# Fitting a nanobody to a Paracoccus DUF5329 protein

How does a binder grip a surface where charged and greasy side chains lie side by side? This site on a DUF5329 domain-containing protein from Paracoccus mixes lysine, arginine and aspartate with tyrosine and aliphatic residues, spread mainly over helices and loops. Covering the hydrocarbon can favor binding, but any polar group buried along with it needs a partner to replace the water it loses.

All structures and binding effects here are computed predictions, with nothing measured.

Target sequence: MSAMKPAALALLVALAHPAQAEAPPPVVAQEIEALLDSIESSGCRFNRNGTWYAAEKVRPHLQTKLDYIAKRGKLTSTEQFIDLAASKSSVSGKPYLIQCGSDPEQASRAWLLQKLKALRS

Starting nanobody: QVQLVESGGGLVQAGGSLRLSCAASGYTIDDYVMGWFRQAPGKEREGVAAMYGDGSLPLYADSVKGRFTISRDKGKNTVYLQMDSLKPEDTATYYCAAGFVINVDREYKHWGQGTQVTVSS

A model of the two together, with the target as the first chain:
């Protein structure tokens, strides 16, 4: 009986692990960065779980979420990131909101999708 | 085969403390959003706390902020809910839940069986 089979098999399994995170496609990474820049420069305030935050506080918060998500799985679209990080509370299920100037508040998801559409046109 | 098992529930007087544990098996919680939910008789289930599985970005329902703390053990695949200054209105069945970080809808797909917490006056 060969004593080498378990070690070789364990090494191959580690190298072939299907759950390893991969970098998002370059276009998705560029779109996400542009959306984060749009948030930071928007002059809007954002409601997360009932509390309003200035845009400059939201940008780094979403960066932390992006870093976590991208490390643990492959983002395949910008819309996926919007849904995972910027659309609703993981505790309350309530939608995140944005309010700009004197405009009515709206869902952050809708605002981000409009920005994304503009980026792609 | 993800399994979540809660423990630590019981009867406690108002003002007291309990610590709930949620042991996860079959995978590492680092790839998940971990949450605690509760349901009192005749009420809808509500979110209590959530965090990324590495312990980052904890989030709380307004009703428990400052009293409850979600955390994880660095050396174990276990999530905790420390509940201090308990009130009779905290009486409920408490559930641990996990949602895969890459899930587009952030739905909690894995649920424990629940543990009863009863707070007497």
């Amino acid at each position: 009986m060969s004593a080498m089979k378990p070690a070789a098999l364990a090494l191959l399994v580690a190298l072939a692990h299907p759950a390893q995170a991969e970098a998002p496609p370059p276009v998705v990474a560029q779109e996400i960065e542009a959306l984060l820049d749009s948030i930071e420069s928007s002059g809007c305030r954002f409601n997360r779980n009932g509390t309003w935050y200035a845009a400059e506080k939201v940008r780094p918060h979403l960066q932390t979420k992006l870093d976590y998500i991208a490390k643990r799985g492959k983002l395949t679209s910008t819309e996926q990131f919007i849904d995972l990080a910027a659309s609703k509370s993981s505790v309350s299920g309530k939608p995140y909101l944005i309010q700009c100037g004197s405009d009515p508040e709206q869902a952050s998801r809708a605002w981000l999708l409009q920005k994304l559409k503009a980026l792609r046109s | 085969q993800v399994q979540l098992v809660e423990s630590g529930g019981g009867l406690v007087q108002a003002g007291g403390s309990l610590r709930l544990s949620c042991a996860a098996s079959g995978y590492t919680i680092d790839d998940y959003v971990m949450g605690w939910f509760r349901q009192a008789p005749g009420k809808e289930r509500e979110g209590v706390a959530a965090m990324y599985g590495d312990g980052s970005l904890p989030l709380y329902a307004d009703s428990v902020k400052g009293r409850f703390t979600i955390s994880r053990d660095k050396g174990k695949n276990t999530v905790y809910l420390q509940m201090d200054s308990l009130k009779p209105e905290d009486t409920a069945t408490y559930y641990c839940a996990a949602g895969f970080v890459i899930n587009v809808d952030r739905e909690y797909k894995h649920w424990g069986q629940g543990t009863q917490v009863t707070v007497s006056s």

Numbering is sequential along each chain and follows no antibody scheme. Every edit is to the nanobody, and each mutant is built on, and compared with, the best design so far.

## Asp31Glu, Val104Tyr and Arg106Ser

Asp31 in CDR1 grazes target Arg72. In CDR3, Val104 rests on target Asp83, while Arg106 hydrogen-bonds to target Ser90 and the Leu84 backbone, near the like charge of Lys65.

The way I see it, this trio is a large predicted loss for binding. The mutant has no reliable pose, and the blame cannot be divided among the edits.

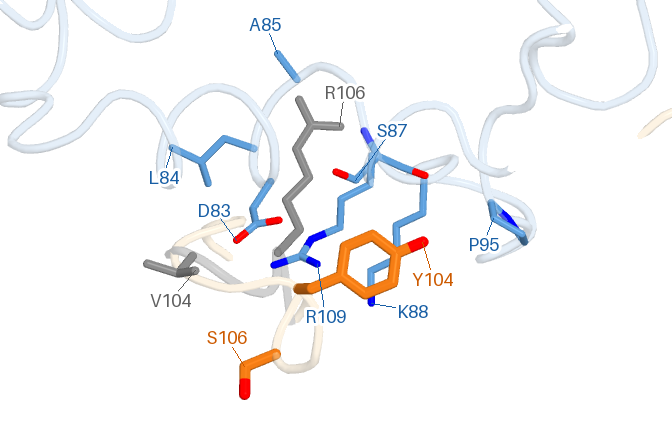
Val104Tyr and Arg106Ser overlaid on the earlier pose near target Asp83 and Leu84, with old side chains gray, new ones orange and target residues blue. Each close-up shows one of several predicted models, with close polar atoms joined by dashes; some don't hold up in repeat predictions, and the text doesn't count them.

## Gly99Lys

Gly99, in CDR3, has no lasting contact with the target. The likely effect of a lysine here is that binding gets stronger, so the edit is kept.

Lys99 hydrogen-bonds to target Ser90. Binder Arg106 gives up its bonds to Ser90 and Leu84, leaves target Lys65 and settles against Asp83. Both the new bond and the eased charge repulsion may contribute.

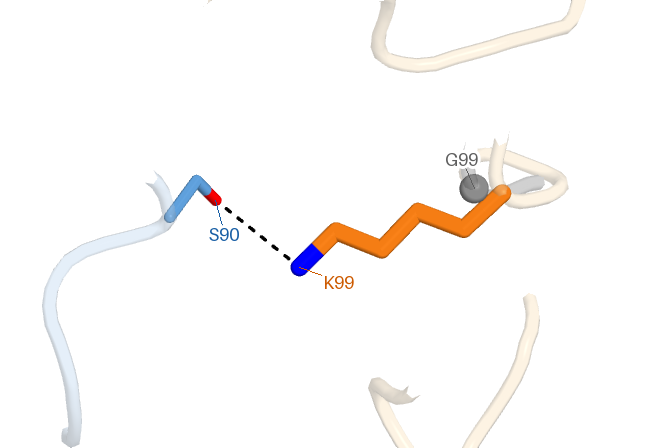
Gly99Lys with target Ser90.

## Tyr52Phe

Tyr52, in CDR2, lies against target Lys65 and Tyr68. What this mutant does to predicted binding is reduce it sharply.

Phe52 touches the same two residues, so the contacts do not explain the drop. Only the hydroxyl is missing, which suggests it matters even without an evident hydrogen bond.

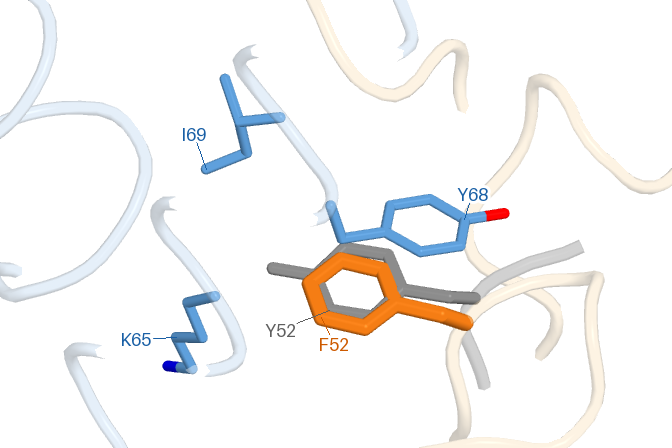
Tyr52Phe with target Lys65, Tyr68 and Ile69.

## Val33Ser

Val33, in CDR1, only brushes target Ser90. I read the change to serine as a loss for predicted binding.

Ser33 makes no lasting contact. Binder Tyr32 gains a backbone hydrogen bond to target Tyr68, but Asp54 loses its own, and Lys99 lets go of target Ser90. Valine may help brace the neighboring loops.

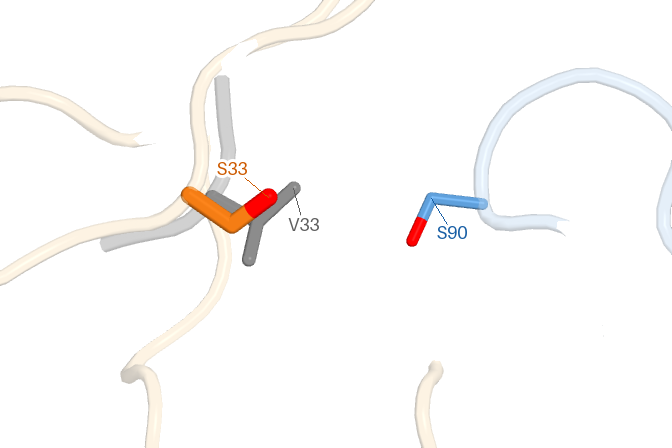
Val33Ser with target Ser90.

## Gly53Pro

Gly53, in CDR2, hydrogen-bonds through its backbone to target Tyr68. The likely effect of proline is that binding gets much weaker.

No dependable pose emerges. Proline lacks an amide hydrogen and restricts the backbone, and either feature could spoil this close approach.

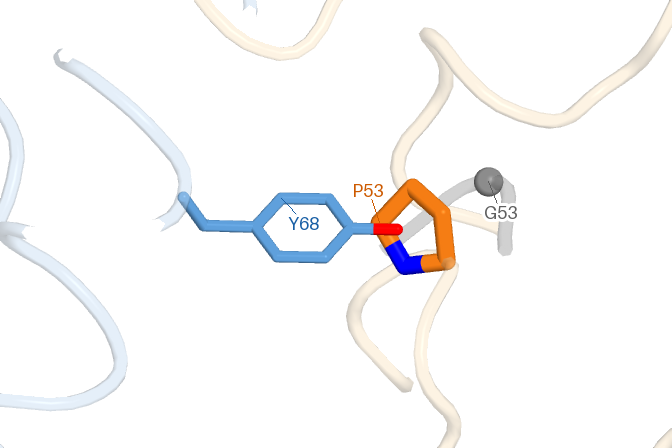
Gly53Pro with target Tyr68.

## Asp30Leu, Tyr52Pro and Tyr108Phe

Asp30 in CDR1 makes backbone hydrogen bonds with target Tyr68 and Arg72, and Tyr52 leans on target Lys65 and Tyr68. Tyr108 in CDR3 bonds to the backbone of target Ser90.

What this mutant does to modelled binding is cut it severely, leaving the pose uncertain. Losing Tyr52 could be enough, given the phenylalanine result, but no edit is isolated here.

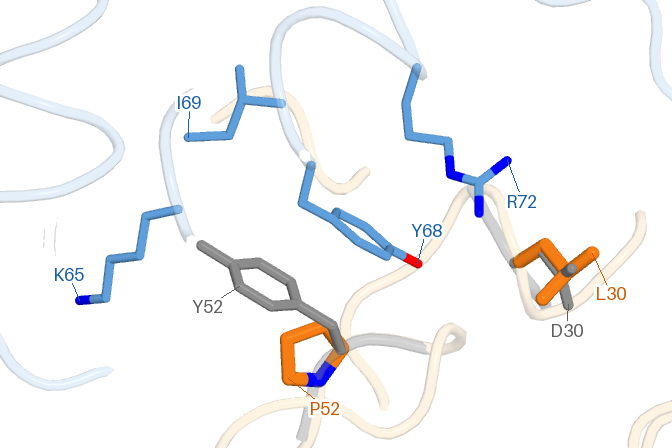
Tyr52Pro and Asp30Leu overlaid on the earlier pose near target Lys65, Tyr68 and Arg72.

## Leu59Val

Leu59, in CDR2, touches target Asn49 and Val91. As I see it, shortening it to valine is a predicted gain for binding, and the edit joins Gly99Lys.

Val59 keeps both contacts, and binder Ala50 now reaches target Val91 too. The smaller hydrophobic side chain probably lets that target loop nestle closer.

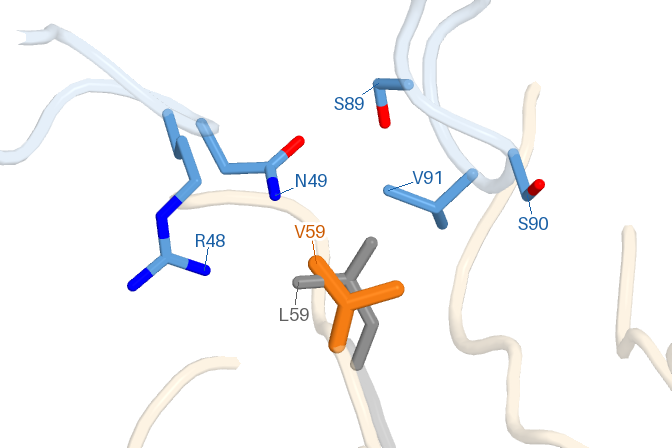
Leu59Val with target Asn49, Ser90 and Val91.

## Tyr52Leu

Here leucine replaces the ring that meets target Lys65 and Tyr68. The likely effect is that binding gets far weaker.

Leu52 holds Tyr68 but loses Lys65. The backbone bond to target Tyr68 passes from binder Asp54 to Tyr32, and Lys99 releases target Ser90. Hydrophobicity alone does not seem to meet this position's needs.

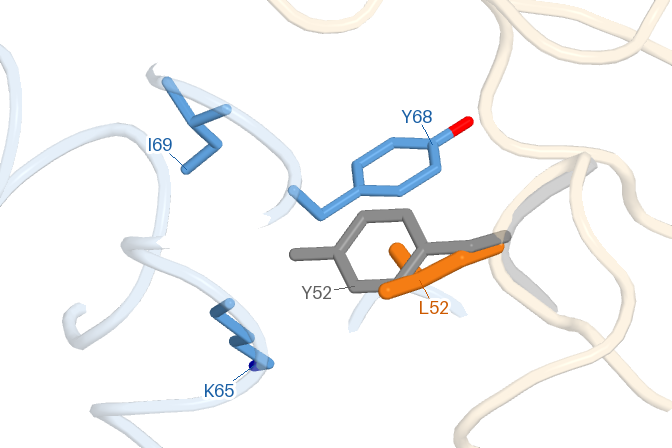
Tyr52Leu with target Lys65, Tyr68 and Ile69.

## Val101Glu

Val101, in CDR3, now sits against target Tyr68, Ile69 and Arg72. What glutamate does to predicted binding is reduce it greatly.

Glu101 only skims target Tyr68 and Leu84, and binder Gly53 and Asp54 lose their backbone bonds to Tyr68. No salt bridge forms with target Arg72, so the likely problem is an unpaired charge in a spot suited to hydrocarbon.

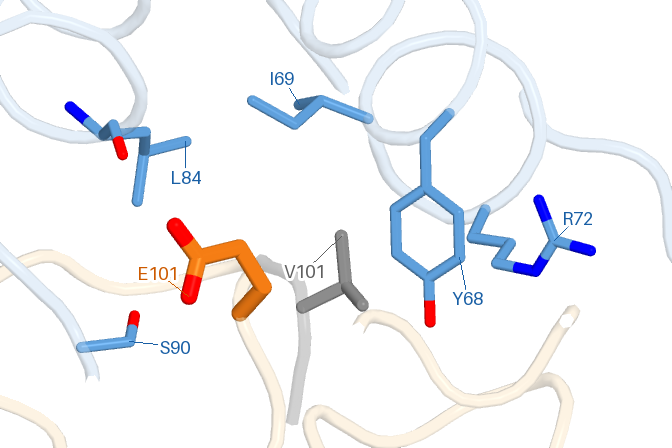
Val101Glu with target Tyr68, Ile69, Arg72 and Leu84.

## Asp54Phe

Asp54, in CDR2, rests on target Tyr68 and bonds to it through the backbone. To my eye, phenylalanine is a large loss for computed binding.

The mutant finds no trustworthy pose. Aspartate often stabilizes turns, and a bulky ring may distort this one or crowd the target tyrosine.

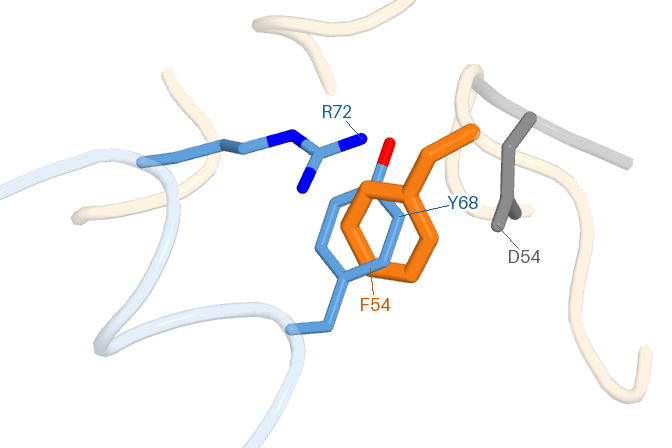
Asp54Phe overlaid on the earlier pose near target Tyr68 and Arg72.

## Tyr52Ser

Serine offers a hydroxyl without the ring that contacts target Lys65 and Tyr68. The likely effect is that binding gets much weaker.

The pose is unresolved. Taken with phenylalanine and leucine, this suggests the site needs both tyrosine's ring and a hydroxyl held at its far end.

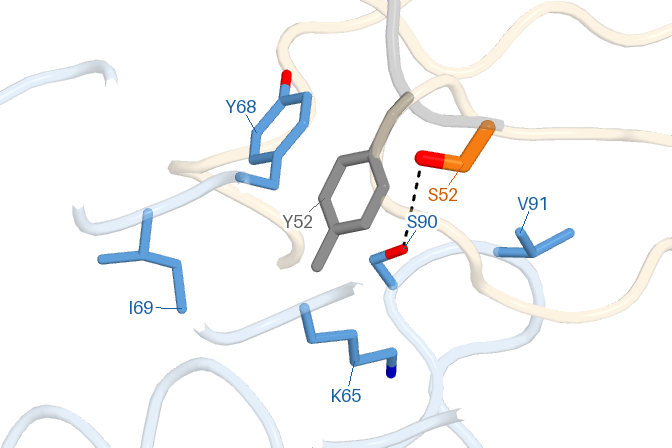
Tyr52Ser with target Lys65, Tyr68 and Ile69.

## Ile102Leu, Arg106Gln and Tyr108Asn

All three edits fall in CDR3. Ile102 touches target Gly73, Arg106 lies on target Asp83 and Leu84 with a bond to the Asp83 backbone, and Tyr108 bonds to the backbone of target Ser90.

What this mutant does to predicted binding is improve it, and all three edits are carried forward.

Leu102 spreads across target Ile69, Arg72, Gly73, Lys74 and Leu75, adding a backbone hydrogen bond to Gln80. Binder Val104 gains target Asp83 and Leu84, while Gln106 only grazes Asp83 and Asn108 has no lasting contact. Three other contacts lapse: binder Ala50 with target Val91, Lys99 with target Ser90, and Val101 with target Ile69. Leucine branches farther from the backbone than isoleucine and may fit this patch better, though the gain belongs to the set.

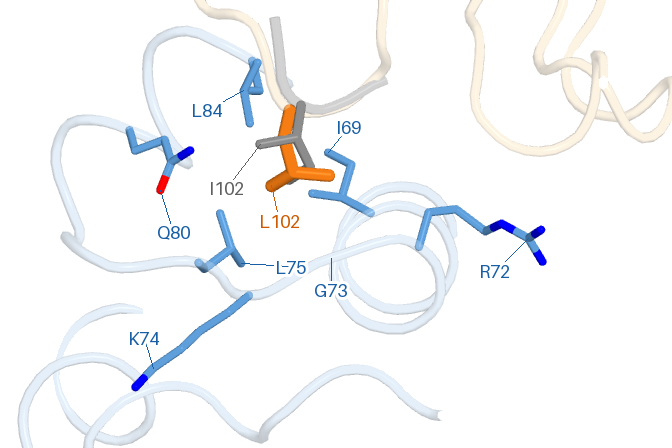
Ile102Leu with target Ile69, Arg72, Gly73, Lys74, Leu75 and Gln80.

## Tyr52Ile

Isoleucine puts a branched aliphatic group where tyrosine meets target Lys65 and Tyr68. The way I see it, this is a heavy predicted loss for binding.

Ile52 touches both residues, but the nanobody adopts a different pose. Tyrosine may help set the orientation of the whole binder.

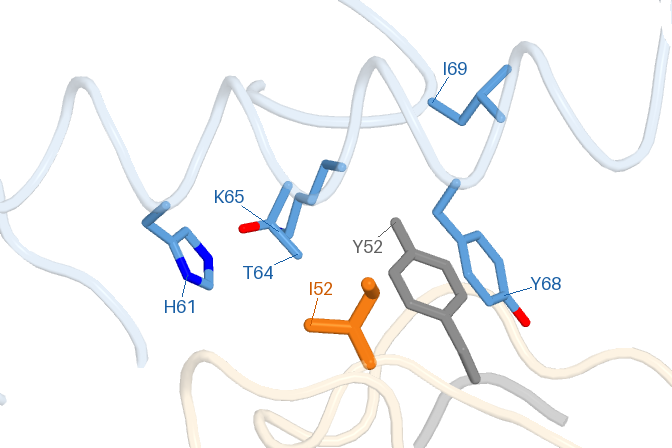
Tyr52Ile with target Thr64, Lys65 and Tyr68.

## Asp31Ser, Leu57Phe and Leu102Val

Asp31 now forms a salt bridge with target Arg72. Leu57 in CDR2 lies on target His61 and Thr64, and Leu102 covers the patch from target Ile69 to Leu75.

The likely effect of these edits is that binding gets far weaker, and no credible pose remains. The lost charge, the added bulk at 57 and the shorter reach at 102 could each contribute.

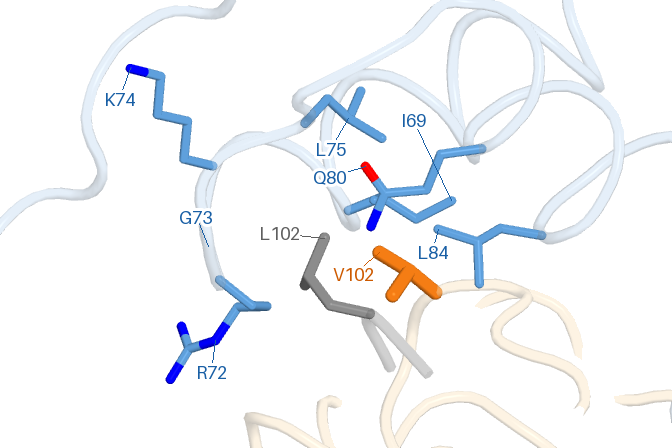
Leu102Val overlaid on the earlier pose near target Ile69, Gly73 and Leu75.

## Asp31Glu, Leu102Asn and Val104Ile

Asp31 pairs with target Arg72, Leu102 fills the patch around target Gly73, and Val104 contacts target Gln80, Asp83 and Leu84. What this mutant does to modelled binding is reduce it.

Glu31 keeps the charge but loses the salt bridge, Asn102 retains only Gly73, and Ile104 preserves valine's contacts. The first two edits are therefore the likelier causes, although neither is tested alone.

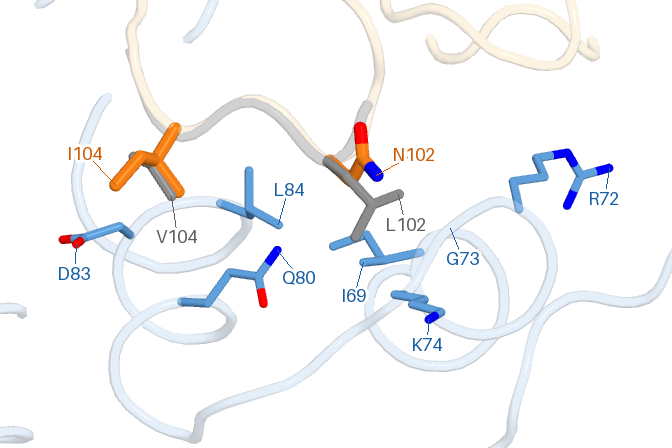
Leu102Asn and Val104Ile with target Gly73, Gln80, Asp83 and Leu84.

## Tyr52Phe with the edits at 59, 102, 106 and 108 in place

Tyr52 still lies against target Lys65 and Tyr68. I read the removal of its hydroxyl as a large predicted loss here too.

This time there is no convincing pose. The apparent need for tyrosine persists despite the changes around it.

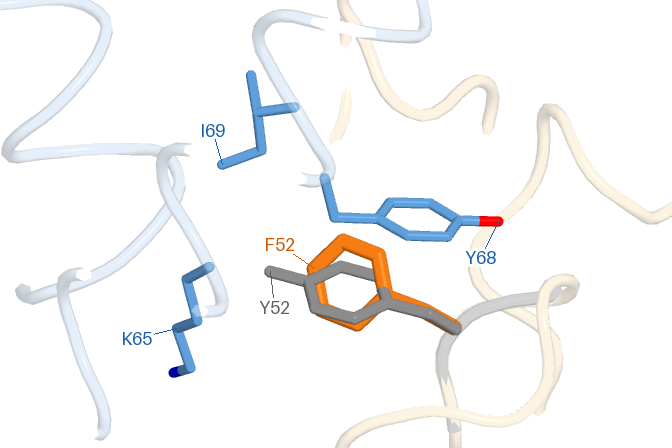
Tyr52Phe overlaid on the earlier pose near target Lys65, Tyr68 and Ile69.

## Tyr32Ala, Ser56Tyr and Leu102Gln

Tyr32 in CDR1 and Ser56 in CDR2 each brush target Tyr68, while Leu102 spans target Ile69, Leu75 and the loop around Gly73. The likely effect of the three edits is that binding gets much weaker.

The pose cannot be trusted. Polar glutamine may suit the leucine's patch poorly, but the size changes at 32 and 56 could also be responsible.

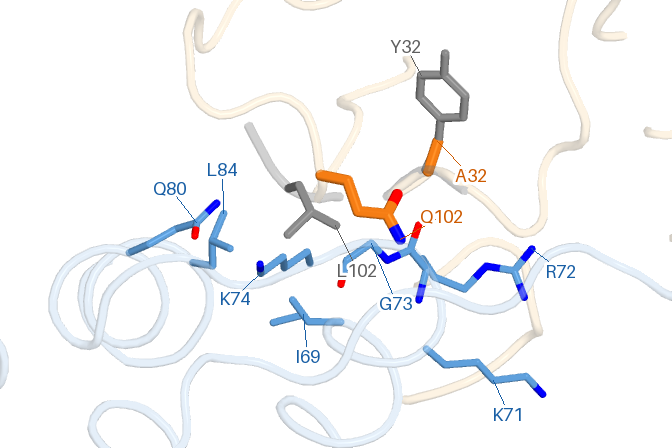
Leu102Gln and Tyr32Ala overlaid on the earlier pose near target Ile69, Arg72 and Gly73.

## What this target wants from a binder

The best design overall carries Leu59Val, Gly99Lys, Ile102Leu, Arg106Gln and Tyr108Asn. It is predicted to bind far better than the start, with a confidently modelled interface.

Final nanobody: QVQLVESGGGLVQAGGSLRLSCAASGYTIDDYVMGWFRQAPGKEREGVAAMYGDGSLPVYADSVKGRFTISRDKGKNTVYLQMDSLKPEDTATYYCAAKFVLNVDQENKHWGQGTQVTVSS

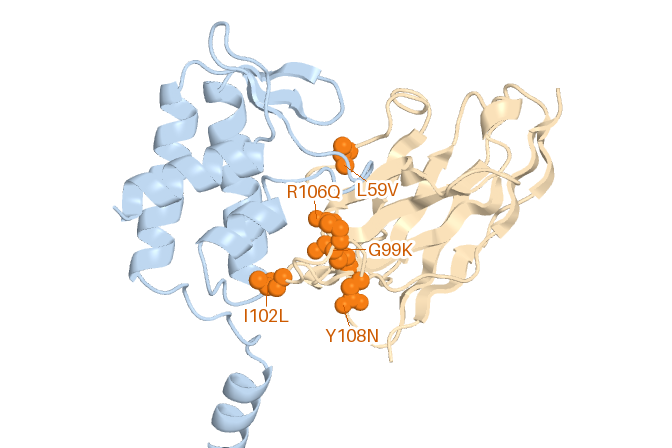
The final complex, with the target pale blue, the binder pale orange and side chains that differ from the start as orange spheres.

The predictions favor a binder built around target Tyr68. Binder Asp30, Gly53 and Asp54 hydrogen-bond to it through their backbones, while Tyr52 and Val101 lie against it. Position 52 appears to need tyrosine itself, since every replacement tried fares far worse.

Around that center, they favor well-fitted aliphatic side chains: Leu102 in the patch from target Ile69 to Leu75, Val104 against target Gln80, Asp83 and Leu84, Val59 against target Asn49 and Val91, and Leu57 against target His61 and Thr64. Asp31 supplies a salt bridge to target Arg72. The evidence at binder positions 31, 57, 102 and 104 comes only from combined edits. Lys99 helps when introduced but ends without a lasting contact, and the final interface does without firm contacts from 106 and 108.

The predictions argue against proline at 53, a bulky ring at 54, a negative charge at 101 and serine in place of Val33, and more tentatively against shorter or polar side chains at 102.